# Side-chain substitutions in a minibinder against Formin-binding protein 1

The target was Formin-binding protein 1 from Pancrustacea, possibly a single domain of it.

Target sequence: MSWGTELWDQYDNLSLHTQKGIDFLEKYGHFIRDRCAIEMEYAGKLRRLVKSYQPKKKEEEDYQYSTCKAFKCVLEEVTDLAGQHEVIAENLQVFIIKEVTIFVKDFKDERKKEPE

Starting binder: QMPMTKEDFKQLRGIYRKRAQYIKEDPSLLKNPKYVASLKARIARAKAQAEESIKLLEAGEGDEDSASVAELKEFLKELDAIDKALDQ

Predicted complex (target, then binder):
Amino acid sequence: MSWGTELWDQYDNLSLHTQKGIDFLEKYGHFIRDRCAIEMEYAGKLRRLVKSYQPKKKEEEDYQYSTCKAFKCVLEEVTDLAGQHEVIAENLQVFIIKEVTIFVKDFKDERKKEPE
Amino acid sequence: QMPMTKEDFKQLRGIYRKRAQYIKEDPSLLKNPKYVASLKARIARAKAQAEESIKLLEAGEGDEDSASVAELKEFLKELDAIDKALDQ
């Protein structure tokens, strides 16, 4: 992930030495947490959409016709899309846990010791 | 190398509470092998993260912002319950 690595390297030097850098990293963390929540909401809405159009038990015979089979495929595609956005949300949360939160905490600890 | 914070733990736990809710609202998800395989892999990853945090906390690496061992152990139980439901 060269973009993420390059961004980290470029902003690392600036953000380690200023209160504005600490404020930026906290804001960035909030942005990612908000994006994570949006991805989960979108996935949930997609799953409710699919559920509202799933055939009931007595309608299952309709799926033997070609137009009904095509619609079932569309429902399956939207289900897969919902899963992809759940994965995006979890990956964003893992990134926050492993990178952003630790970095912000290290910054705050350094500032407490010796403010410039 | 640091245990999860309370804030990050709350969000991670919330993701899995929503996933449990999705299964409750739509049990047909359990019949989708792609969904089941994906969620099982994600549960294993989440369990590893919680276990790493417990290990770090028990080694004394935590602070006032860290999630509690008790809550992390409850989360592991919640993940096990979802994992068991996926086997049905």

Every structure described here, and every gain, loss or lack of change in binding, was computed rather than measured.

## Trial 1. Tyr22Asp

Tyr22Asp, in the binder's first helix, was predicted to leave binding about the same. The tyrosine had rested against target Gly44, Arg47 and Glu86 and hydrogen-bonded to the backbone of target Met40. Aspartate gave up these contacts and placed a negative charge near Glu86, although a new salt bridge from binder Arg42 to that glutamate may have compensated. The starting design remained the reference.

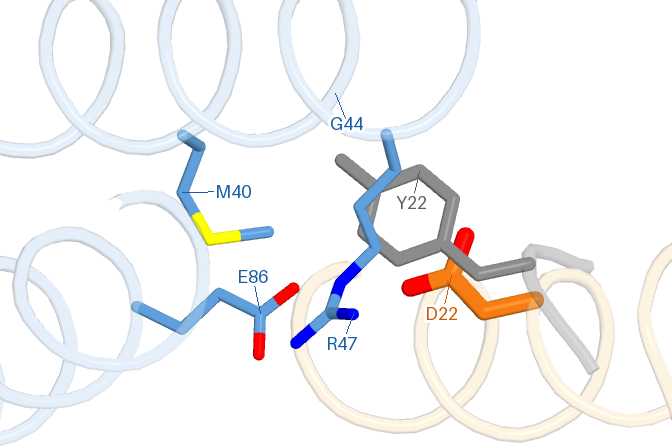
Tyr22Asp beside target Met40, Gly44, Arg47 and Glu86, with the old side chain in gray, the new one in orange and target residues in blue. In every panel, a dashed line is a polar contact in that particular model; the discussion ignores those that don't recur across predictions.

## Trial 2. Glu25Asp/Asp26Ser/Arg42Met

Together, Glu25Asp/Asp26Ser/Arg42Met was predicted to weaken binding. At the end of the first helix, Asp25 touched target Lys51 but lacked the backbone hydrogen bond made by Glu25, while Ser26 in the adjoining loop scarcely reached that lysine. In the third helix, Met42 still lay against target Val87 and Glu90 but lost the arginine's hydrogen bond to Asn91. Any of these changes could have contributed, and none was kept.

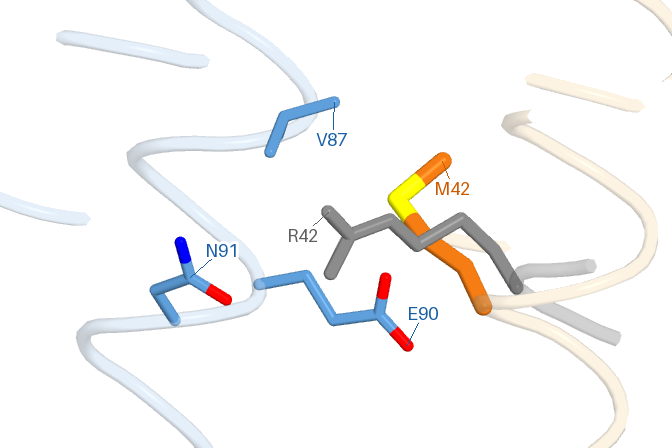
Arg42Met with target Val87, Glu90 and Asn91.

## Trial 3. Gln11Asn

Gln11Asn was predicted to strengthen binding. Within the first helix, glutamine had contacted target Arg33, Cys36 and Gln93 and hydrogen-bonded to the Arg33 backbone. Asparagine, shorter by a methylene group, engaged only Gln93, now through a hydrogen bond. The side chain of binder Asp8 also bonded to Gln93, replacing a backbone interaction, so the smaller amide may have allowed a better polar arrangement around this target residue. The variant became the reference.

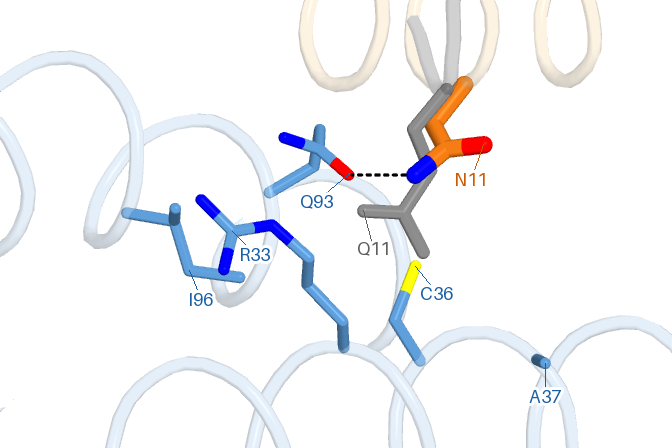
Gln11Asn among target Arg33, Cys36, Ala37, Gln93 and Ile96.

## Trial 4. Ile15Met

Predicted binding strengthened with Ile15Met, a helical turn further along. Isoleucine had touched target Met40 and Glu90, and methionine retained these while extending to Ala89 and Gln93. Its longer, unbranched side chain probably fitted this shallow surface more completely. Nearby, binder Leu12 came to rest on target Glu90, and binder Arg42 exchanged its hydrogen bond to target Asn91 for a salt bridge with Glu90. The design carrying Asn11 and Met15 became the reference.

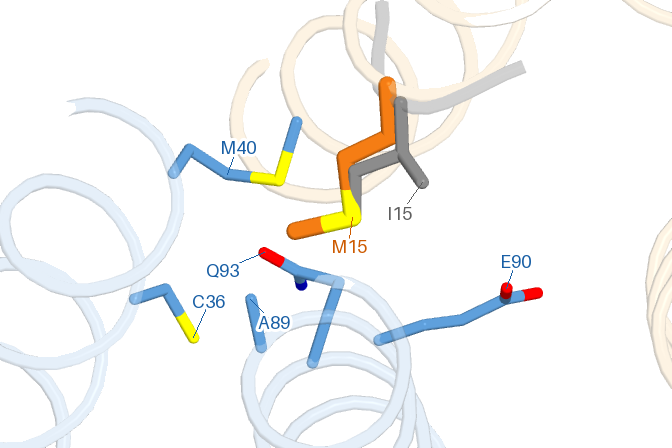
Ile15Met among target Cys36, Met40, Ala89, Glu90 and Gln93.

## Trial 5. Arg19Gln/Arg45Lys/Glu61Gln

Little change in binding was predicted for Arg19Gln/Arg45Lys/Glu61Gln. In the first helix, Gln19 hydrogen-bonded to target Glu86 but lost the arginine's salt bridge with Glu90. In the third, Lys45 maintained neither of the contacts that Arg45 had made with target Asn91 and Val94. Loop position 61 had no stable target contact in either form. The lost interactions may have been minor, or offset by a new salt bridge between binder Lys34 and target Asp80. The reference was retained.

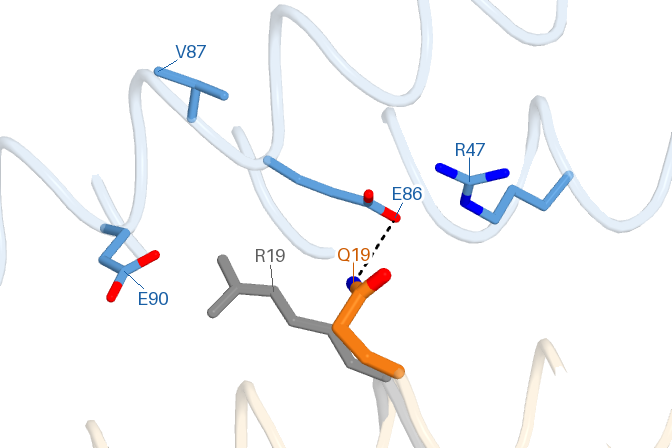
Arg19Gln near target Arg47, Glu86, Val87 and Glu90.

## Trial 6. Met2Leu

Met2Leu, in the binder's N-terminal loop, was predicted to be roughly neutral for binding. Methionine had lain against target Ile102 and Lys105, whereas leucine lay against Thr101 and Lys105. One hydrophobic side chain apparently covered this patch about as well as the other, and the reference kept Met2.

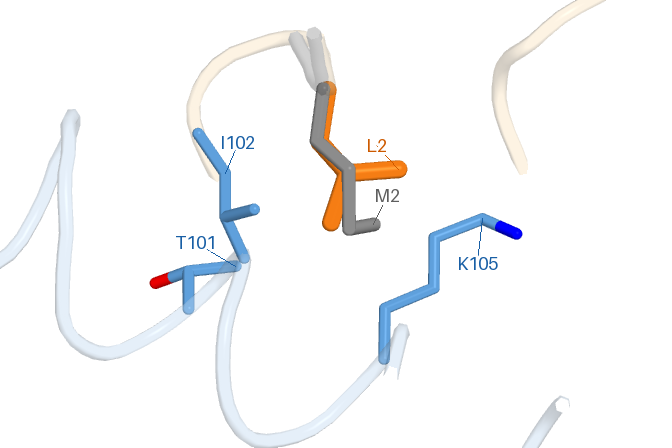
Met2Leu against target Thr101, Ile102 and Lys105.

## Trial 7. Arg19Lys

With Arg19Lys, predicted binding was essentially unchanged. Lysine preserved both the packing and the salt bridge with target Glu90, though not the hydrogen bond to the Glu86 backbone. The arginine's guanidinium group therefore seemed to offer no particular advantage here. The substitution was not adopted.

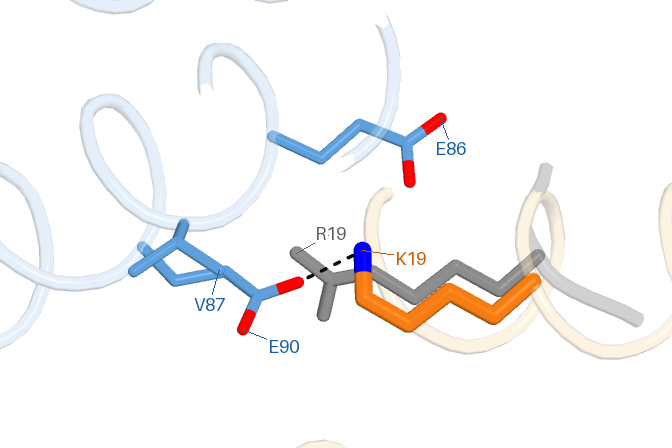
Arg19Lys near target Glu86, Val87 and Glu90.

## Trial 8. Glu7Ser/Tyr22Gln/Leu29Asn

Glu7Ser/Tyr22Gln/Leu29Asn was predicted neither to strengthen nor to weaken binding appreciably. Ser7, early in the first helix, lost the glutamate's salt bridge with target Arg33. Gln22 stayed against target Arg47 and hydrogen-bonded to Glu86, which the tyrosine had simply packed against. In the second helix, Leu29 had only grazed target Arg47 and Thr79, and Asn29 made no lasting contact. These positions appeared tolerant, although a new salt bridge from binder Arg19 to target Glu86 could have masked a loss. The reference did not change.

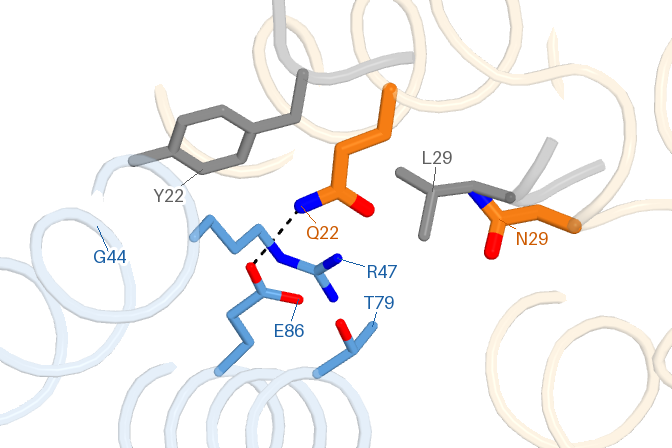
Tyr22Gln and Leu29Asn with target Gly44, Arg47, Thr79 and Glu86.

## Trial 9. Tyr22Arg

Tyr22Arg was predicted to weaken binding. Where tyrosine had packed against target Arg47 and Glu86, arginine formed a salt bridge with Glu86 but also brought its positive charge close to Arg47. Binder Asn11 lost its hydrogen bond to target Gln93 as well. Repulsion from Arg47 may have outweighed the new ion pair, but aspartate had been tolerated here despite lying near Glu86, so like-charge proximity alone was an incomplete explanation. Tyr22 was retained.

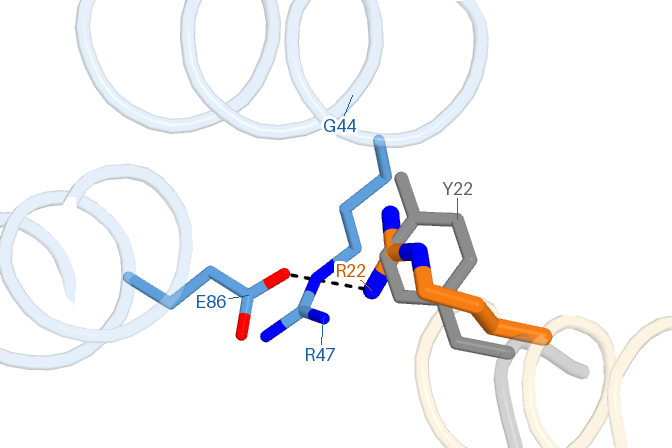
Tyr22Arg with target Gly44, Arg47 and Glu86.

## Trial 10. Leu12Glu

Leu12Glu was predicted to weaken binding greatly. Leucine, in the middle of the first helix, had packed against target Glu90 and Gln93. Glutamate lost this packing and set a carboxylate beside that of Glu90, while the side-chain hydrogen bonds from binder Asp8 and Asn11 to target Gln93 disappeared. Replacing a nonpolar contact with a repulsive charge probably disturbed the centre of the interface. The variant was discarded.

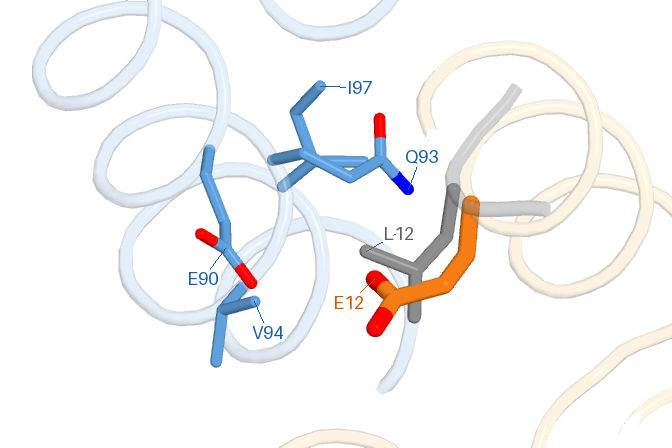
Leu12Glu among target Glu90, Gln93, Val94 and Ile97.

## Trial 11. Tyr35Phe

Removing a hydroxyl group through Tyr35Phe had little effect on predicted binding. This third-helix residue only brushed target Arg47 with either ring, suggesting that the hydroxyl contributed little to the interface. The reference stayed as it was.

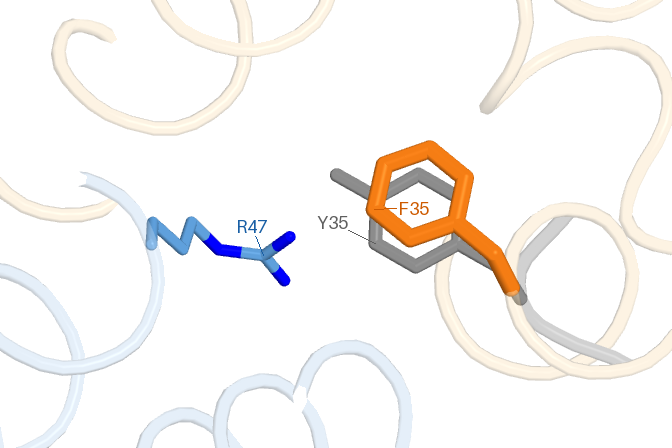
Tyr35Phe beside target Arg47.

## Trial 12. Met4Arg

Weaker binding was predicted for Met4Arg, in the N-terminal loop. Methionine had packed against target Ile97, whereas arginine lay against Lys98 and Ile102, with its charge close to Lys105. Binder Met2 also lost contact with target Lys105, and binder Glu7 lost its salt bridge with target Arg33. A positive side chain was probably ill suited to a hydrophobic patch bordered by lysines, and may have displaced the loop. Met4 was kept.

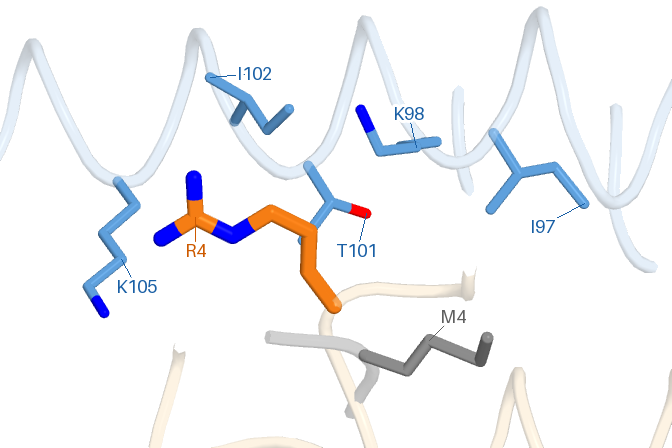
Met4Arg near target Ile97, Lys98, Thr101, Ile102 and Lys105.

## Trial 13. Asp8Ser

Asp8Ser was predicted to weaken binding. From the first helix, aspartate had formed a salt bridge with target Arg33, hydrogen-bonded to Gln93 and packed against Ile97. The smaller, uncharged serine made only marginal contact with Gln93 and Ile97. This suggested that the carboxylate was an important link between the two target helices bearing Arg33 and Gln93. The substitution was not carried forward.

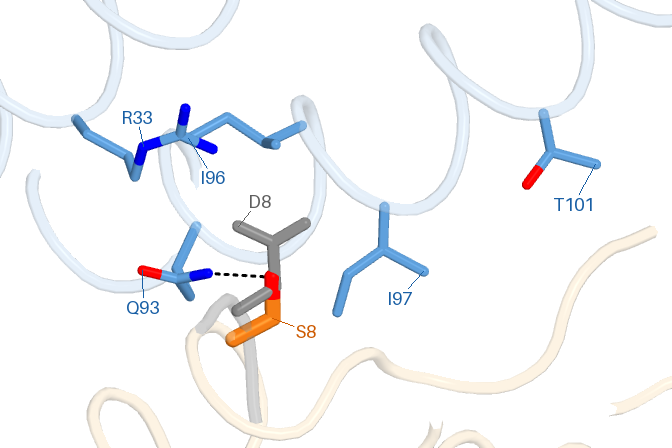
Asp8Ser among target Arg33, Gln93, Ile96, Ile97 and Thr101.

## Trial 14. Asp8Lys

Reversing the charge with Asp8Lys was predicted to weaken binding severely. The variant could not be placed reliably on the target, so its contacts were unknown. In the reference arrangement, lysine would have replaced the partner of target Arg33 with a longer, like-charged side chain. That interpretation agreed with the smaller loss seen for serine, which merely removed the charge. Asp8 remained in the reference.

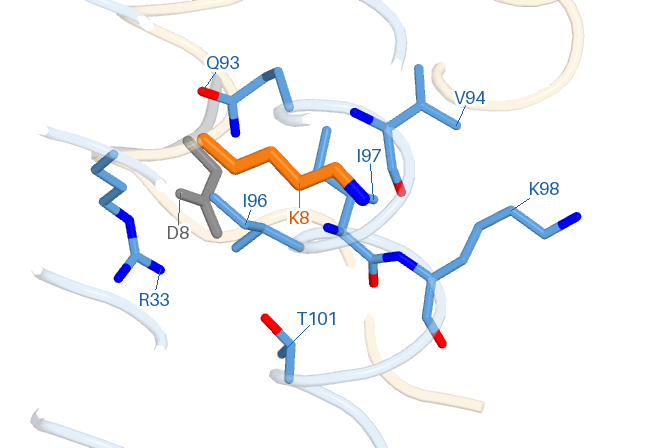
Asp8Lys, laid onto the reference pose, with target Arg33, Gln93, Val94, Ile96, Ile97, Lys98 and Thr101.

## Trial 15. Tyr16Lys

For Tyr16Lys, predicted binding weakened sharply. The first-helix tyrosine had both packed against target Glu90 and hydrogen-bonded to it. Lysine formed a salt bridge with that residue, but the packing was lost, as were the contact of binder Leu12 with Glu90 and the hydrogen bonds of binder Asp8 and Asn11 to target Gln93. The aromatic ring may have supported the surrounding interface in a way that a flexible charged chain could not. The variant was set aside.

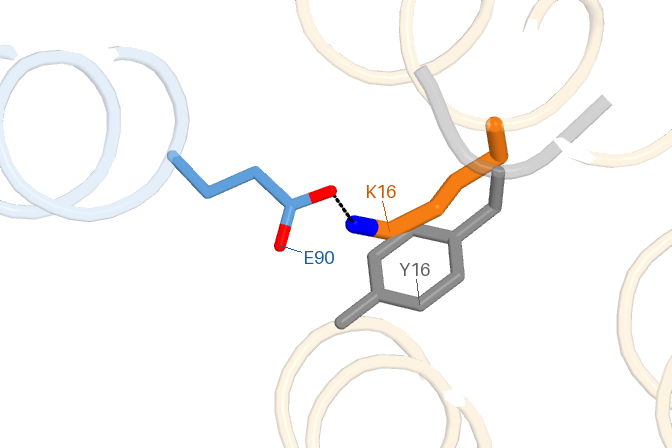
Tyr16Lys beside target Glu90.

## Trial 16. Met2Leu/Thr5Asn/Arg19Thr

Met2Leu/Thr5Asn/Arg19Thr was predicted to strengthen binding. Leu2 retained the methionine's contacts with target Ile102 and Lys105 and added Thr101. In the same loop, Thr5 had lightly touched target Thr101, and Asn5 lightly touched both Thr101 and Arg33. Thr19 gave up the arginine's interactions with target Glu86 and Glu90 without making stable new ones. These contacts did not clearly explain the gain. Met2Leu had been neutral alone and the other two substitutions were not isolated, so none could be credited individually. All three were carried forward.

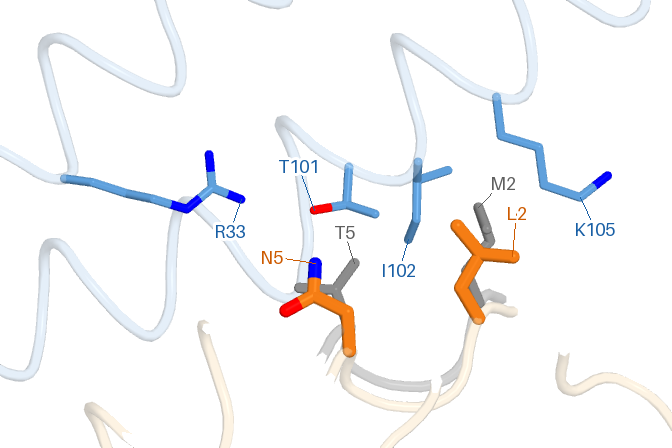
Met2Leu and Thr5Asn with target Arg33, Thr101, Ile102 and Lys105.

## The final design and the preferences of the target

The best design overall carried Met2Leu/Thr5Asn/Gln11Asn/Ile15Met/Arg19Thr. It was predicted to bind far more strongly than the starting design, and its interface was modelled with confidence.

Final binder: QLPMNKEDFKNLRGMYRKTAQYIKEDPSLLKNPKYVASLKARIARAKAQAEESIKLLEAGEGDEDSASVAELKEFLKELDAIDKALDQ

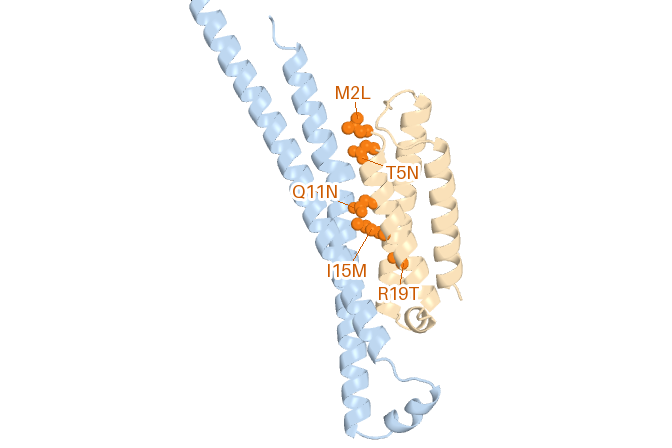
The final complex, with the target in pale blue, the binder in pale orange and the side chains that differ from the start as orange spheres.

The predictions favored an interface built on the binder's first helix. They called for an acidic residue at position 8 to pair with target Arg33 and Gln93, and preferred the shorter amide, asparagine, at position 11. They favored nonpolar leucine at 12 against target Glu90 and Gln93, methionine at 15 across target Met40, Ala89, Glu90 and Gln93, and tyrosine at 16 against Glu90. In the N-terminal loop, hydrophobic side chains at 2 and 4 suited the target surface running from Ile97 to Lys105. Binder Arg42 and Arg45 added contacts from the third helix, although neither was tested alone.

Binder position 19 needed no positive charge, position 35 accepted either aromatic ring tried, and position 22 tolerated aspartate or, alongside other substitutions, glutamine. The changes to avoid, according to the predictions, were serine or especially lysine at 8, an acid at 12, lysine at 16, and arginine at 4 or 22. At both 16 and 22, gaining a salt bridge did not make up for replacing the tyrosine, so the predictions favored preserving close packing over adding charge pairs at its expense.